# Swapping Side Chains on a GlpE Binder

## The surface being covered

The patch this binder covers brings together a loop with two neighbouring phenylalanines, a helix lined with acidic side chains and a methionine, and a short loop that offers its backbone. It is both oily and charged, so each binder position meets its own local chemistry.

The target is the thiosulfate sulfurtransferase GlpE, from an unclassified member of the Bacteroidota; enzymes of this family move sulfur atoms between molecules. The binder is a minibinder of 63 residues. Nothing here is measured: the structures are modelled, and each effect reported is read from a structure prediction model's own score for the interface.

Target sequence: MIKHLVSVLLILLTIHSASMSQESVPVAKNVNAAEFAKLIASKAGIILDVRTAPEVKKGAIANSVNIDFFADDFAAQISKLDKNKPVYVYCASGGRSGEAMEMMSKLGFKTIYNLEGGYSAWLKMHPAK

Starting design: QIFESEEDYPVFEKIFDEVFGNGPLGRPPKAMKEFIFEKYKAQRLTSEEVEKILKEKAESFYR

Structure prediction before any mutation:
Amino acid sequence: MIKHLVSVLLILLTIHSASMSQESVPVAKNVNAAEFAKLIASKAGIILDVRTAPEVKKGAIANSVNIDFFADDFAAQISKLDKNKPVYVYCASGGRSGEAMEMMSKLGFKTIYNLEGGYSAWLKMHPAK
Amino acid sequence: QIFESEEDYPVFEKIFDEVFGNGPLGRPPKAMKEFIFEKYKAQRLTSEEVEKILKEKAESFYR
């Protein structure tokens, strides 16, 4: 009887550990505008605009936070973000934000989605008003 | 020339600065330049390959 209780407990512990391991798998990938819109609807992370201030003034995705890719302290500013929360990163066309995603992955960010085609692709789906 | 050690950084930096130095929106900061060097060093890219890739990146950064 006691031997069976110990075996059940060990099985439960191994299942629990395996489940927790799956939650730590990093994600860094490009997504299209439709997928990006679905992801940010959860409001579970940060929408990151890496464009310049003049570009942002012309229009930006609602509730985005701006950290300029060209800022001298870009890496320092990025490092202050919560690396355990999802980051939904974009720029004008996807180039700057693609490079930013690679850097964030190296810095230990767990989940990063890059908007393919950037703000230009976003506007095709969400015409500015 | 293949980029394979830290001693190749000055050659990389010269190419990088020529490509990005007068960009219309600005230039990538030092930390990003260093990150990109480490990536290309790990891939053992030649200076010709690096120049080509960086020119393509500049086009995508400034669109």

In the starting model, the binder's Leu25, Pro28 and Pro29 form a loop over the target's Phe69 and Phe70, with Pro29 also reaching Ala71 and Asp72. On binder helix 2, Met32 nestles among Phe69, Phe74, Glu99 and Met103, Ile36 lies on Glu99, Phe35 covers Glu102, Met103 and Lys106, and Lys39 forms salt bridges with Glu99 and Glu102. On helix 3, Lys57 pairs with Glu99, Tyr62 covers Phe70, and Phe61 sits against Phe69, Gly95, Arg96 and Glu99. The backbones of Ser60 and Phe61 hydrogen-bond to Ser93 and Arg96. This design is the first current lead.

## Round 1: Leu25 to Glu, Phe35 to Tyr

What happens when loop residue Leu25 becomes an acid and Phe35, on helix 2, gains a hydroxyl?

Result: the pair is predicted to bind far worse, and the current lead stays. Leu25 had rested on the target's Phe70, and Phe35 on Glu102, Met103 and Lys106. The model finds no reliable placement for the variant, so its new contacts can't be read. A charged Glu against an oily ring is a likely problem, but the two swaps are not separated.

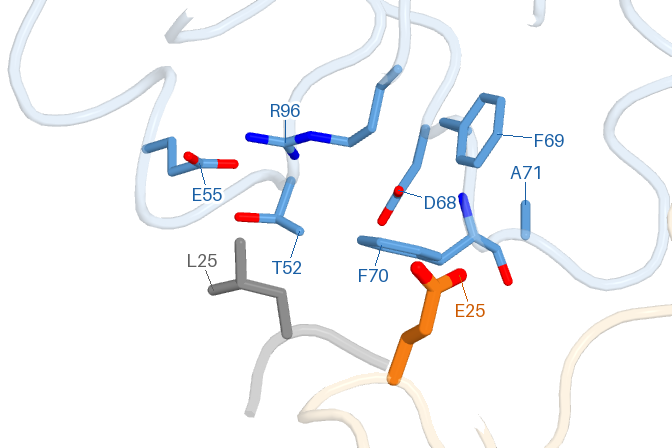
Leu25 to Glu laid onto the earlier design's pose, with the old side chain gray, the new one orange and target residues including Phe69, Phe70 and Ala71 blue. These views use one predicted model apiece and draw its polar contacts as dashes; the description keeps to bonds found in a majority of the models.

## Round 2: Arg27 to Met, Lys39 to Arg, Phe61 to Met, Arg63 to Glu

Can four positions, spread over the loop, both helices and the chain's end, change together?

Result: the modelled interface deteriorates severely, so the current lead is kept. Lys39 had bridged Glu99 and Glu102, and Phe61 had covered Phe69, Gly95, Arg96 and Glu99; Arg27 and Arg63 only grazed Phe70 and Ser93. The variant has no dependable pose. Losing the aromatic ring at 61 may contribute, though the blame can't be divided among four swaps.

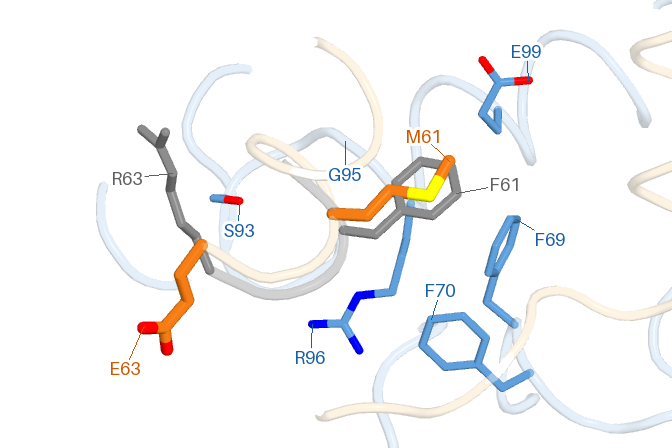
Phe61 to Met and Arg63 to Glu, with target residues including Phe69, Ser93, Arg96 and Glu99.

## Round 3: Lys39 to Leu, Phe61 to Tyr

Does the interface tolerate an oily residue at 39 alongside a tyrosine at 61?

Result: far worse binding is predicted, and neither swap is carried forward. The old Lys39 paired with two target acids, Glu99 and Glu102, while Phe61 lay across Phe69, Gly95, Arg96 and Glu99. No trustworthy new contacts are available. Leucine has no charge to offer those acids, which is a plausible cost, but this round alone can't clear Tyr61.

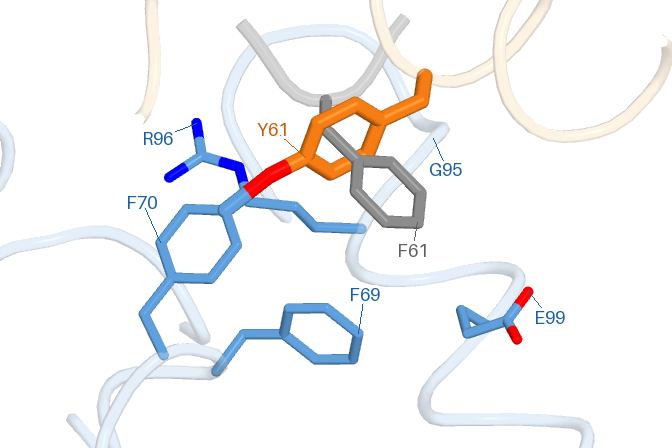
Phe61 to Tyr, with target residues including Phe69, Phe70, Arg96 and Glu99.

## Round 4: Phe35 to Val

Is a smaller oily side chain enough at position 35 of helix 2?

Result: this single swap is predicted to bind far worse than the current lead, which remains in place. Phe35 had spread over Glu102, Met103 and Lys106 on the target; with valine, the model loses its confidence in the pose. Valine is still oily but much smaller and has no ring, so lost coverage is the likely reason.

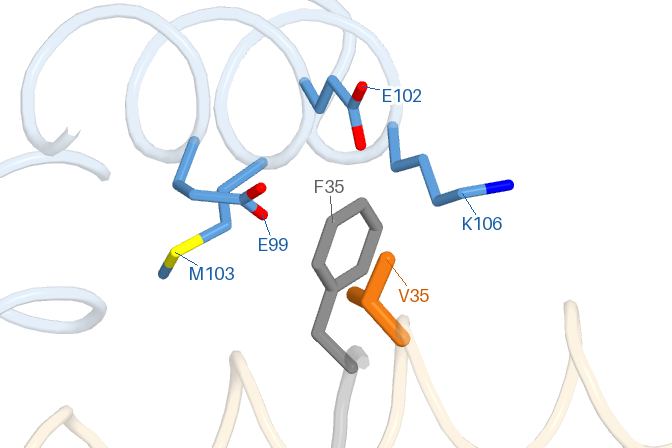
Phe35 to Val, with target residues Glu99, Glu102, Met103 and Lys106.

## Round 5: Arg27 to Gln, Ser60 to Ala, Phe61 to Leu, Arg63 to Trp

What if the end of helix 3 is reworked while loop residue 27 loses its charge?

Result: the modelled interface gets much worse, and the current lead holds. Before, Phe61 covered Phe69, Gly95, Arg96 and Glu99, Ser60 held Ser93 through its backbone, and the two arginines made only glancing contact. The new arrangement is unresolved. Leucine lacks phenylalanine's flat ring, which may matter, but four swaps arrive at once and none can be singled out.

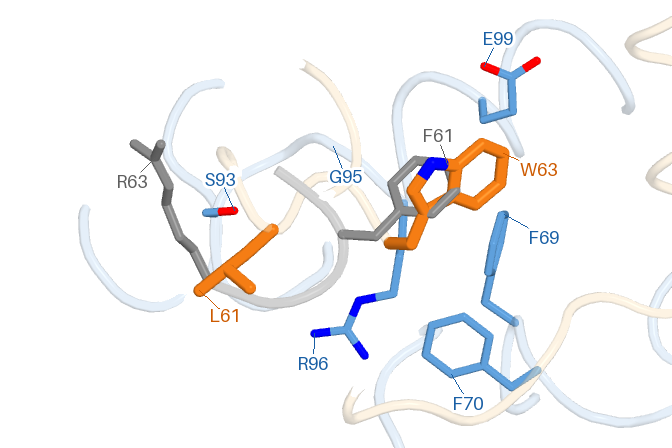
Phe61 to Leu and Arg63 to Trp laid onto the earlier design's pose, with target residues including Phe69, Ser93, Arg96 and Glu99.

## Round 6: Phe35 to Arg

How does position 35 respond to a long, positively charged side chain?

Result: binding is predicted to be far worse, so Phe35 stays in the current lead. The phenylalanine had touched Glu102, Met103 and Lys106; the arginine variant gives no settled pose to compare. Arginine is long enough to reach, but it places charge where an oily ring had been, next to the target's own positive Lys106. That mismatch is a reasonable inference.

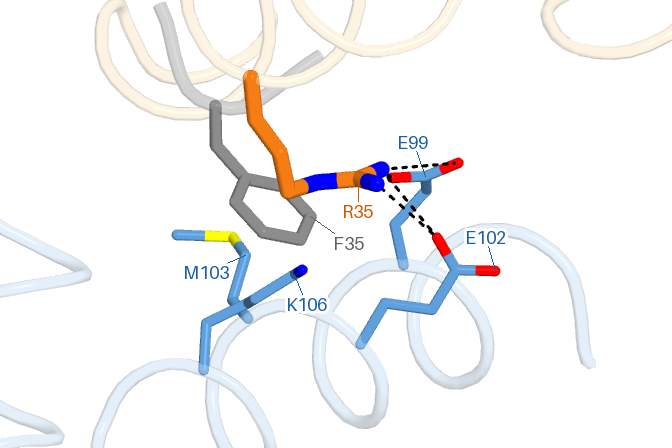
Phe35 to Arg, with target residues Glu99, Glu102, Met103 and Lys106.

## Round 7: Pro29 to Asn, Arg63 to Phe

What does a polar residue at loop position 29 do, paired with an aromatic one at the chain's end?

Result: the combination is predicted to bind worse, a plain loss rather than a collapse, and the current lead is unchanged. Pro29 had touched Phe70, Ala71 and Asp72. Asn29 keeps Asp72 and hydrogen-bonds to the backbone of Ala71, but gives up Phe70. Phe63 merely grazes Ser93, as Arg63 did, while Lys57 now also lies against Glu99. The lost contact with Phe70 may outweigh the new hydrogen bond, though the two swaps remain tangled.

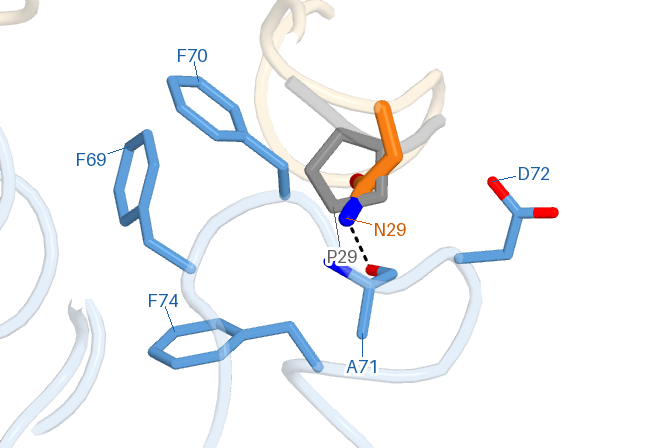
Pro29 to Asn, with target residues including Phe70, Ala71 and Asp72.

## Round 8: Gly26 to Ile, Lys39 to Tyr

Can the loop take a bulky residue at 26 while helix 2 trades a charge for a ring at 39?

Result: the modelled interface deteriorates heavily, leaving the current lead as it was. Gly26 had only skimmed Phe70, whereas Lys39 had bridged Glu99 and Glu102. The variant's pose is too uncertain to read. Tyrosine can't supply the positive charge that faced those acids, a likely part of the loss, but Ile26 could also be at fault.

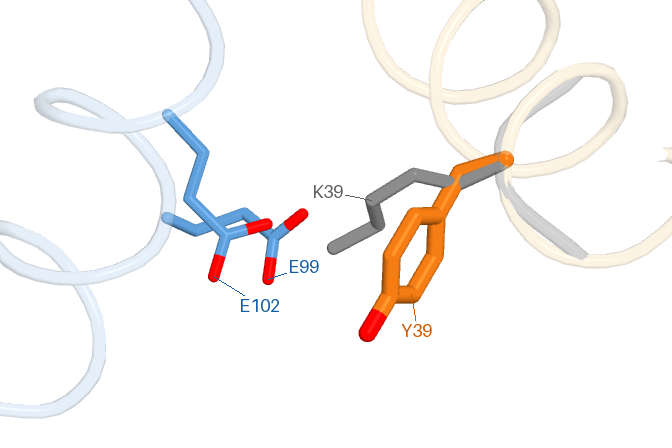
Lys39 to Tyr laid onto the earlier design's pose, with target residues Glu99 and Glu102.

## Round 9: Pro29 to Ser

What changes when loop position 29 carries a small polar side chain, with nothing else altered?

Result: the swap is predicted to bind better, and the design with Ser29 becomes the current lead. Pro29 had met Phe70, Ala71 and Asp72, while Ser29 keeps only Asp72. Fewer contacts would not suggest an improvement, so the contacts leave this gain unexplained.

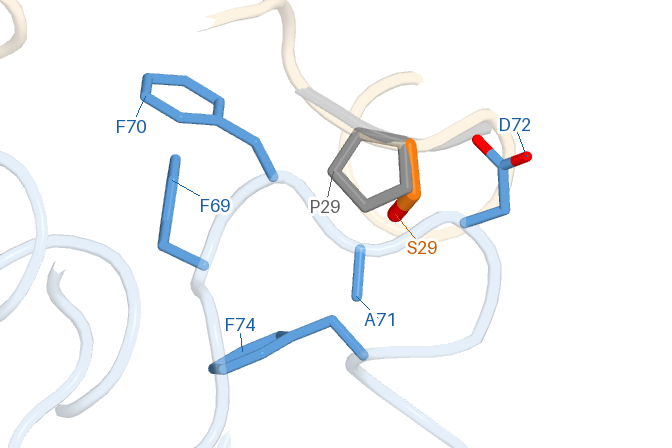
Pro29 to Ser, with target residues including Phe70, Ala71 and Asp72.

## Round 10: Arg27 to Gln, Glu34 to Arg

Do changes of charge matter at a loop residue on the rim and a helix 2 residue away from the target?

Result: the modelled interface improves, and both swaps enter the current lead. Residue 27 grazes Phe70 before and after, and residue 34 has no lasting contact with the target either way. The contacts therefore don't account for the gain, and it belongs to the pair rather than to either swap.

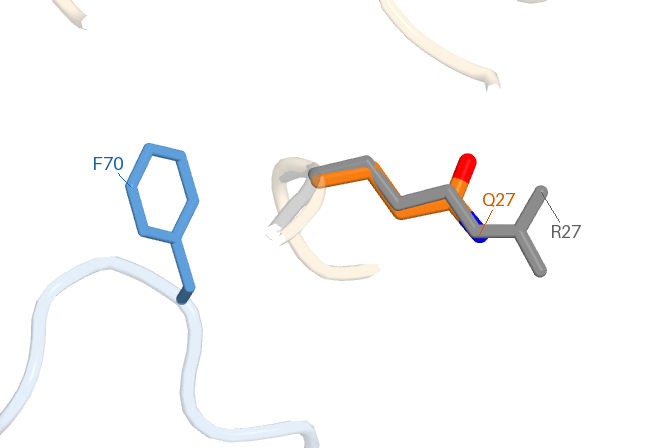
Arg27 to Gln, with target residue Phe70.

## Round 11: Ile2 to Val, Tyr40 to Phe, Glu49 to Gln, Ile53 to Lys

Can four swaps that all lie away from the target affect binding?

Result: yes, this set is predicted to bind better than the current lead and replaces it. None of the four positions holds the target before or after. The one visible change is elsewhere: the binder's Arg63 now rests on Ser93. That may help a little, but how the swaps bring it about is not shown, and no one of them can claim the credit.

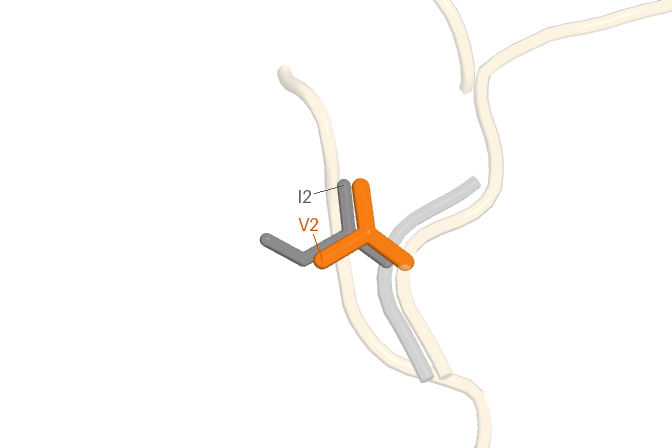
Ile2 to Val, with no target residue close enough to be drawn.

## Round 12: Ser29 to Tyr

How much room is there at loop position 29 for a large aromatic side chain?

Result: tyrosine is predicted to bind far worse, and Ser29 stays in the current lead. Serine had sat against Asp72; the tyrosine variant has no pose the model can commit to. Tyrosine is much larger than serine, so crowding in the loop is the simplest inference.

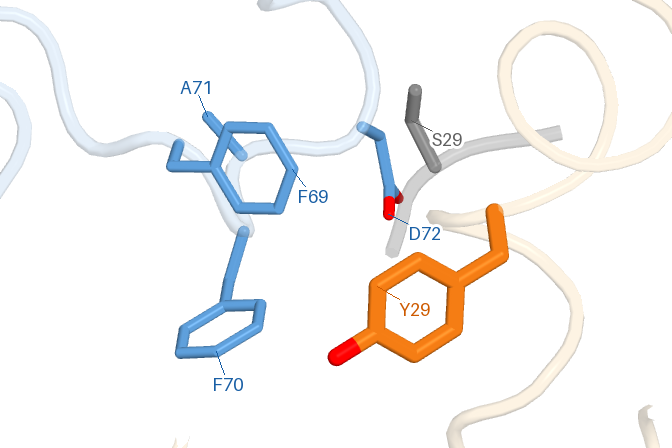
Ser29 to Tyr, with target residues including Phe69, Phe70 and Asp72.

## Round 13: Phe61 to Met, Tyr62 to Glu

What if two neighbouring aromatics near the end of helix 3 are both replaced?

Result: the modelled interface suffers a large loss, and the current lead is retained. This time the new contacts are readable. Phe61 had covered Phe69, Phe70, Gly95, Arg96 and Glu99, with a backbone hydrogen bond to Arg96; Met61 keeps only Phe69, Arg96 and Glu99, without that bond. Glu62 drops Tyr62's hold on Phe70, and Arg63 lets go of Ser93. Both swaps remove an aromatic ring from an oily area, a probable shared cause.

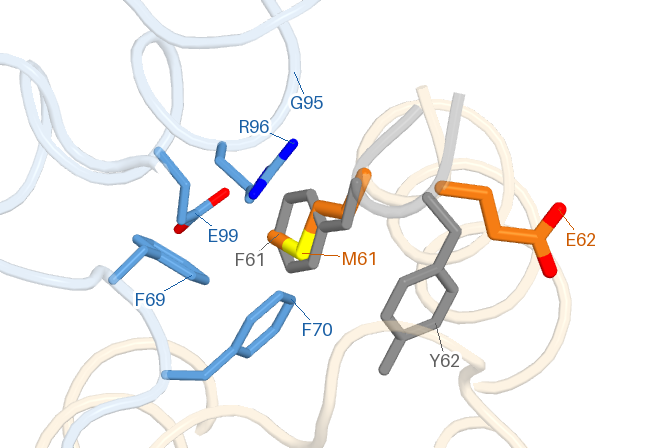
Phe61 to Met and Tyr62 to Glu, with target residues including Phe69, Phe70, Arg96 and Glu99.

## Round 14: Phe61 to Tyr

With everything else held fixed, does a hydroxyl on the ring at 61 matter?

Result: predicted binding is about the same, so the swap is not adopted and the current lead keeps Phe61. Tyr61 preserves every contact of the phenylalanine, including the backbone hydrogen bond to Arg96, and adds a hydrogen bond to Glu99. Keeping the ring probably explains why nothing is lost; the contacts don't show why the extra bond brings no gain. The result also makes Leu39 the likelier culprit in round 3, although the lead was different then.

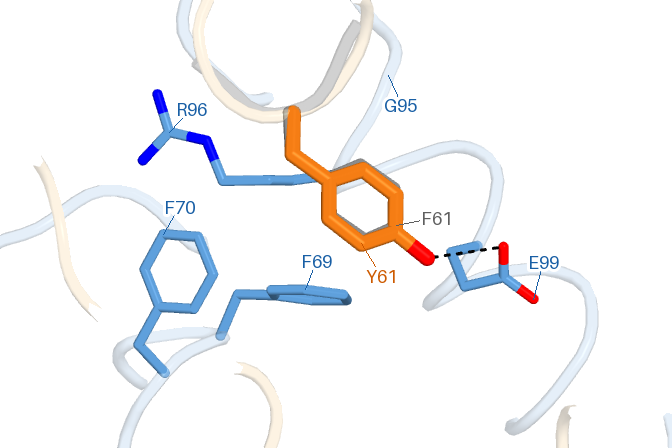
Phe61 to Tyr, with target residues including Phe69, Phe70, Arg96 and Glu99.

## Round 15: Leu25 to Ile, Phe35 to Arg

Does a near-identical oily residue at 25 sit well with an arginine at 35?

Result: the pair is predicted to bind far worse, and the current lead stands. Ile25 still rests on Phe70, just as Leu25 did. Arg35 keeps Met103 but loses Glu102 and Lys106. Since arginine at 35 also fails alone in round 6, it is the likelier source of the damage, again consistent with charge replacing an oily ring.

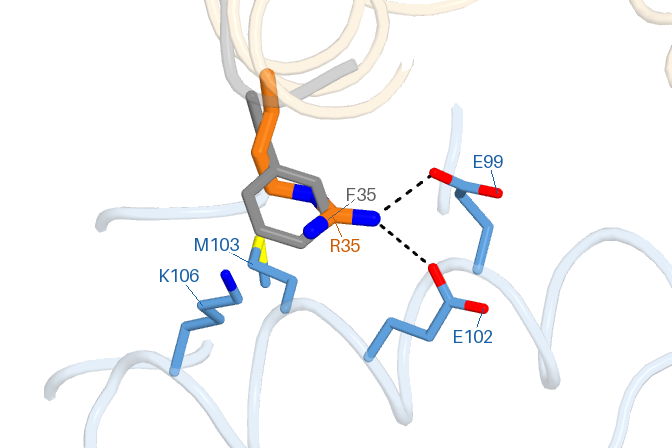
Phe35 to Arg, with target residues Glu99, Glu102, Met103 and Lys106.

## Round 16: Phe35 to Tyr

Can position 35 keep its ring and accept a hydroxyl?

Result: the modelled interface becomes far worse, so Phe35 remains in the current lead. Tyr35 still touches Met103 and Lys106 and hydrogen-bonds to the backbone of Glu102, while Arg63 loses Ser93. The added polar group may suit this oily spot poorly, but the contacts only partly explain so large a drop.

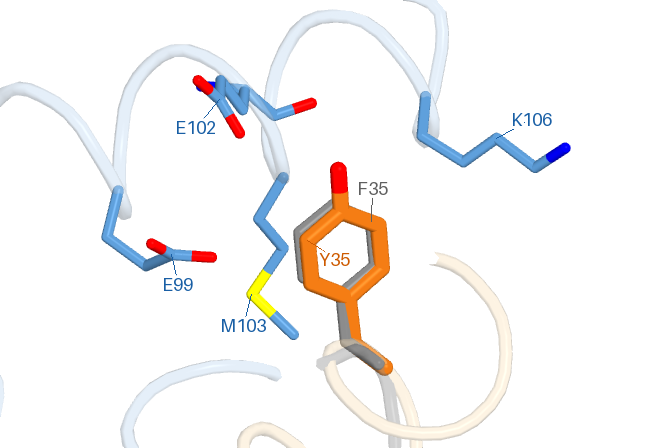
Phe35 to Tyr, with target residues Glu99, Glu102, Met103 and Lys106.

## Round 17: Pro28 to Glu, Ser29 to Leu, Ser60 to Ala, Phe61 to Met

What happens when the loop and the end of helix 3 change together?

Result: this foursome is predicted to bind far worse, and the current lead is not replaced. Pro28 had covered Phe69 and Phe70, Ser29 had met Asp72, Ser60 had held Ser93 through its backbone, and Phe61 had spanned Phe69 to Glu99. The variant's pose is unreliable. A charged Glu28 facing two phenylalanines is a plausible weakness, but the swaps can't be told apart.

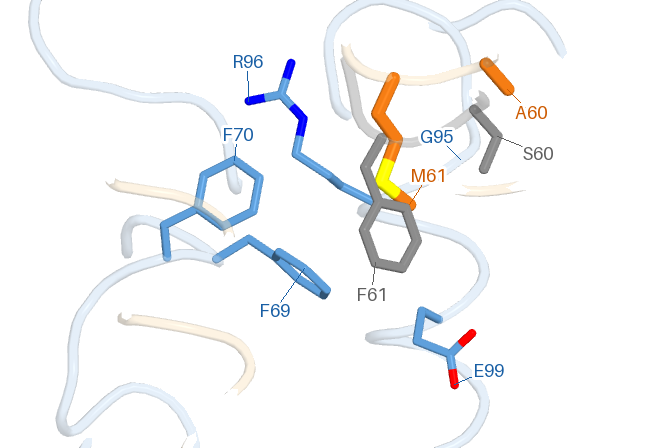
Phe61 to Met and Ser60 to Ala laid onto the earlier design's pose, with target residues including Phe69, Phe70, Arg96 and Glu99.

## The overall best

The best design is the lead set in round 11. It carries Ile2 to Val, Arg27 to Gln, Pro29 to Ser, Glu34 to Arg, Tyr40 to Phe, Glu49 to Gln and Ile53 to Lys, and is predicted to bind far better than the start.

Final design: QVFESEEDYPVFEKIFDEVFGNGPLGQPSKAMKRFIFEKFKAQRLTSEQVEKKLKEKAESFYR

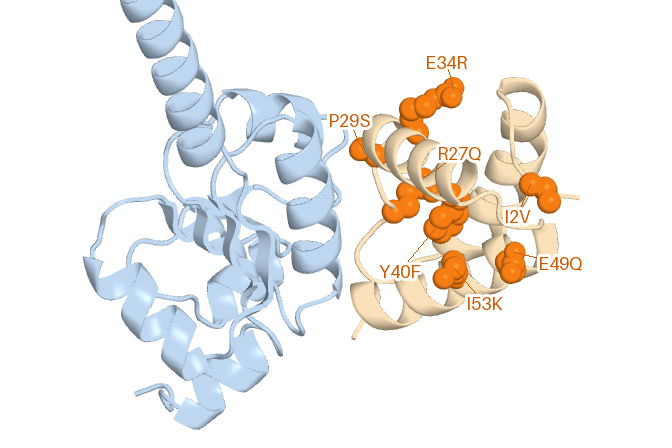
The whole final complex, with the target pale blue, the binder pale orange and the side chains that differ from the start shown as orange spheres.

## What this target wants from a binder

The predictions favor phenylalanine at binder position 35, facing Glu102, Met103 and Lys106. Valine, arginine and tyrosine each fail there alone, so size, oiliness and the lack of a polar group all seem to count.

At position 61, over Phe69, Phe70 and Arg96, an aromatic ring is favored, and phenylalanine and tyrosine do equally well in the later lead. Methionine and leucine appear only in losing groups, so the case against them is suggestive. Tyr62, Leu25 and Pro28 also cover the phenylalanines; acids there look unwise, though each was tried only in company.

Position 39 faces Glu99 and Glu102, where a positive charge makes sense. Leucine, tyrosine and even arginine occur only in failing combinations, so keeping lysine is the cautious choice.

Position 29 favors a small residue: serine improves on proline, while tyrosine is far too much. Finally, positions away from the target deserve attention, because two groups made up largely of such swaps improve the prediction for reasons the contacts don't reveal.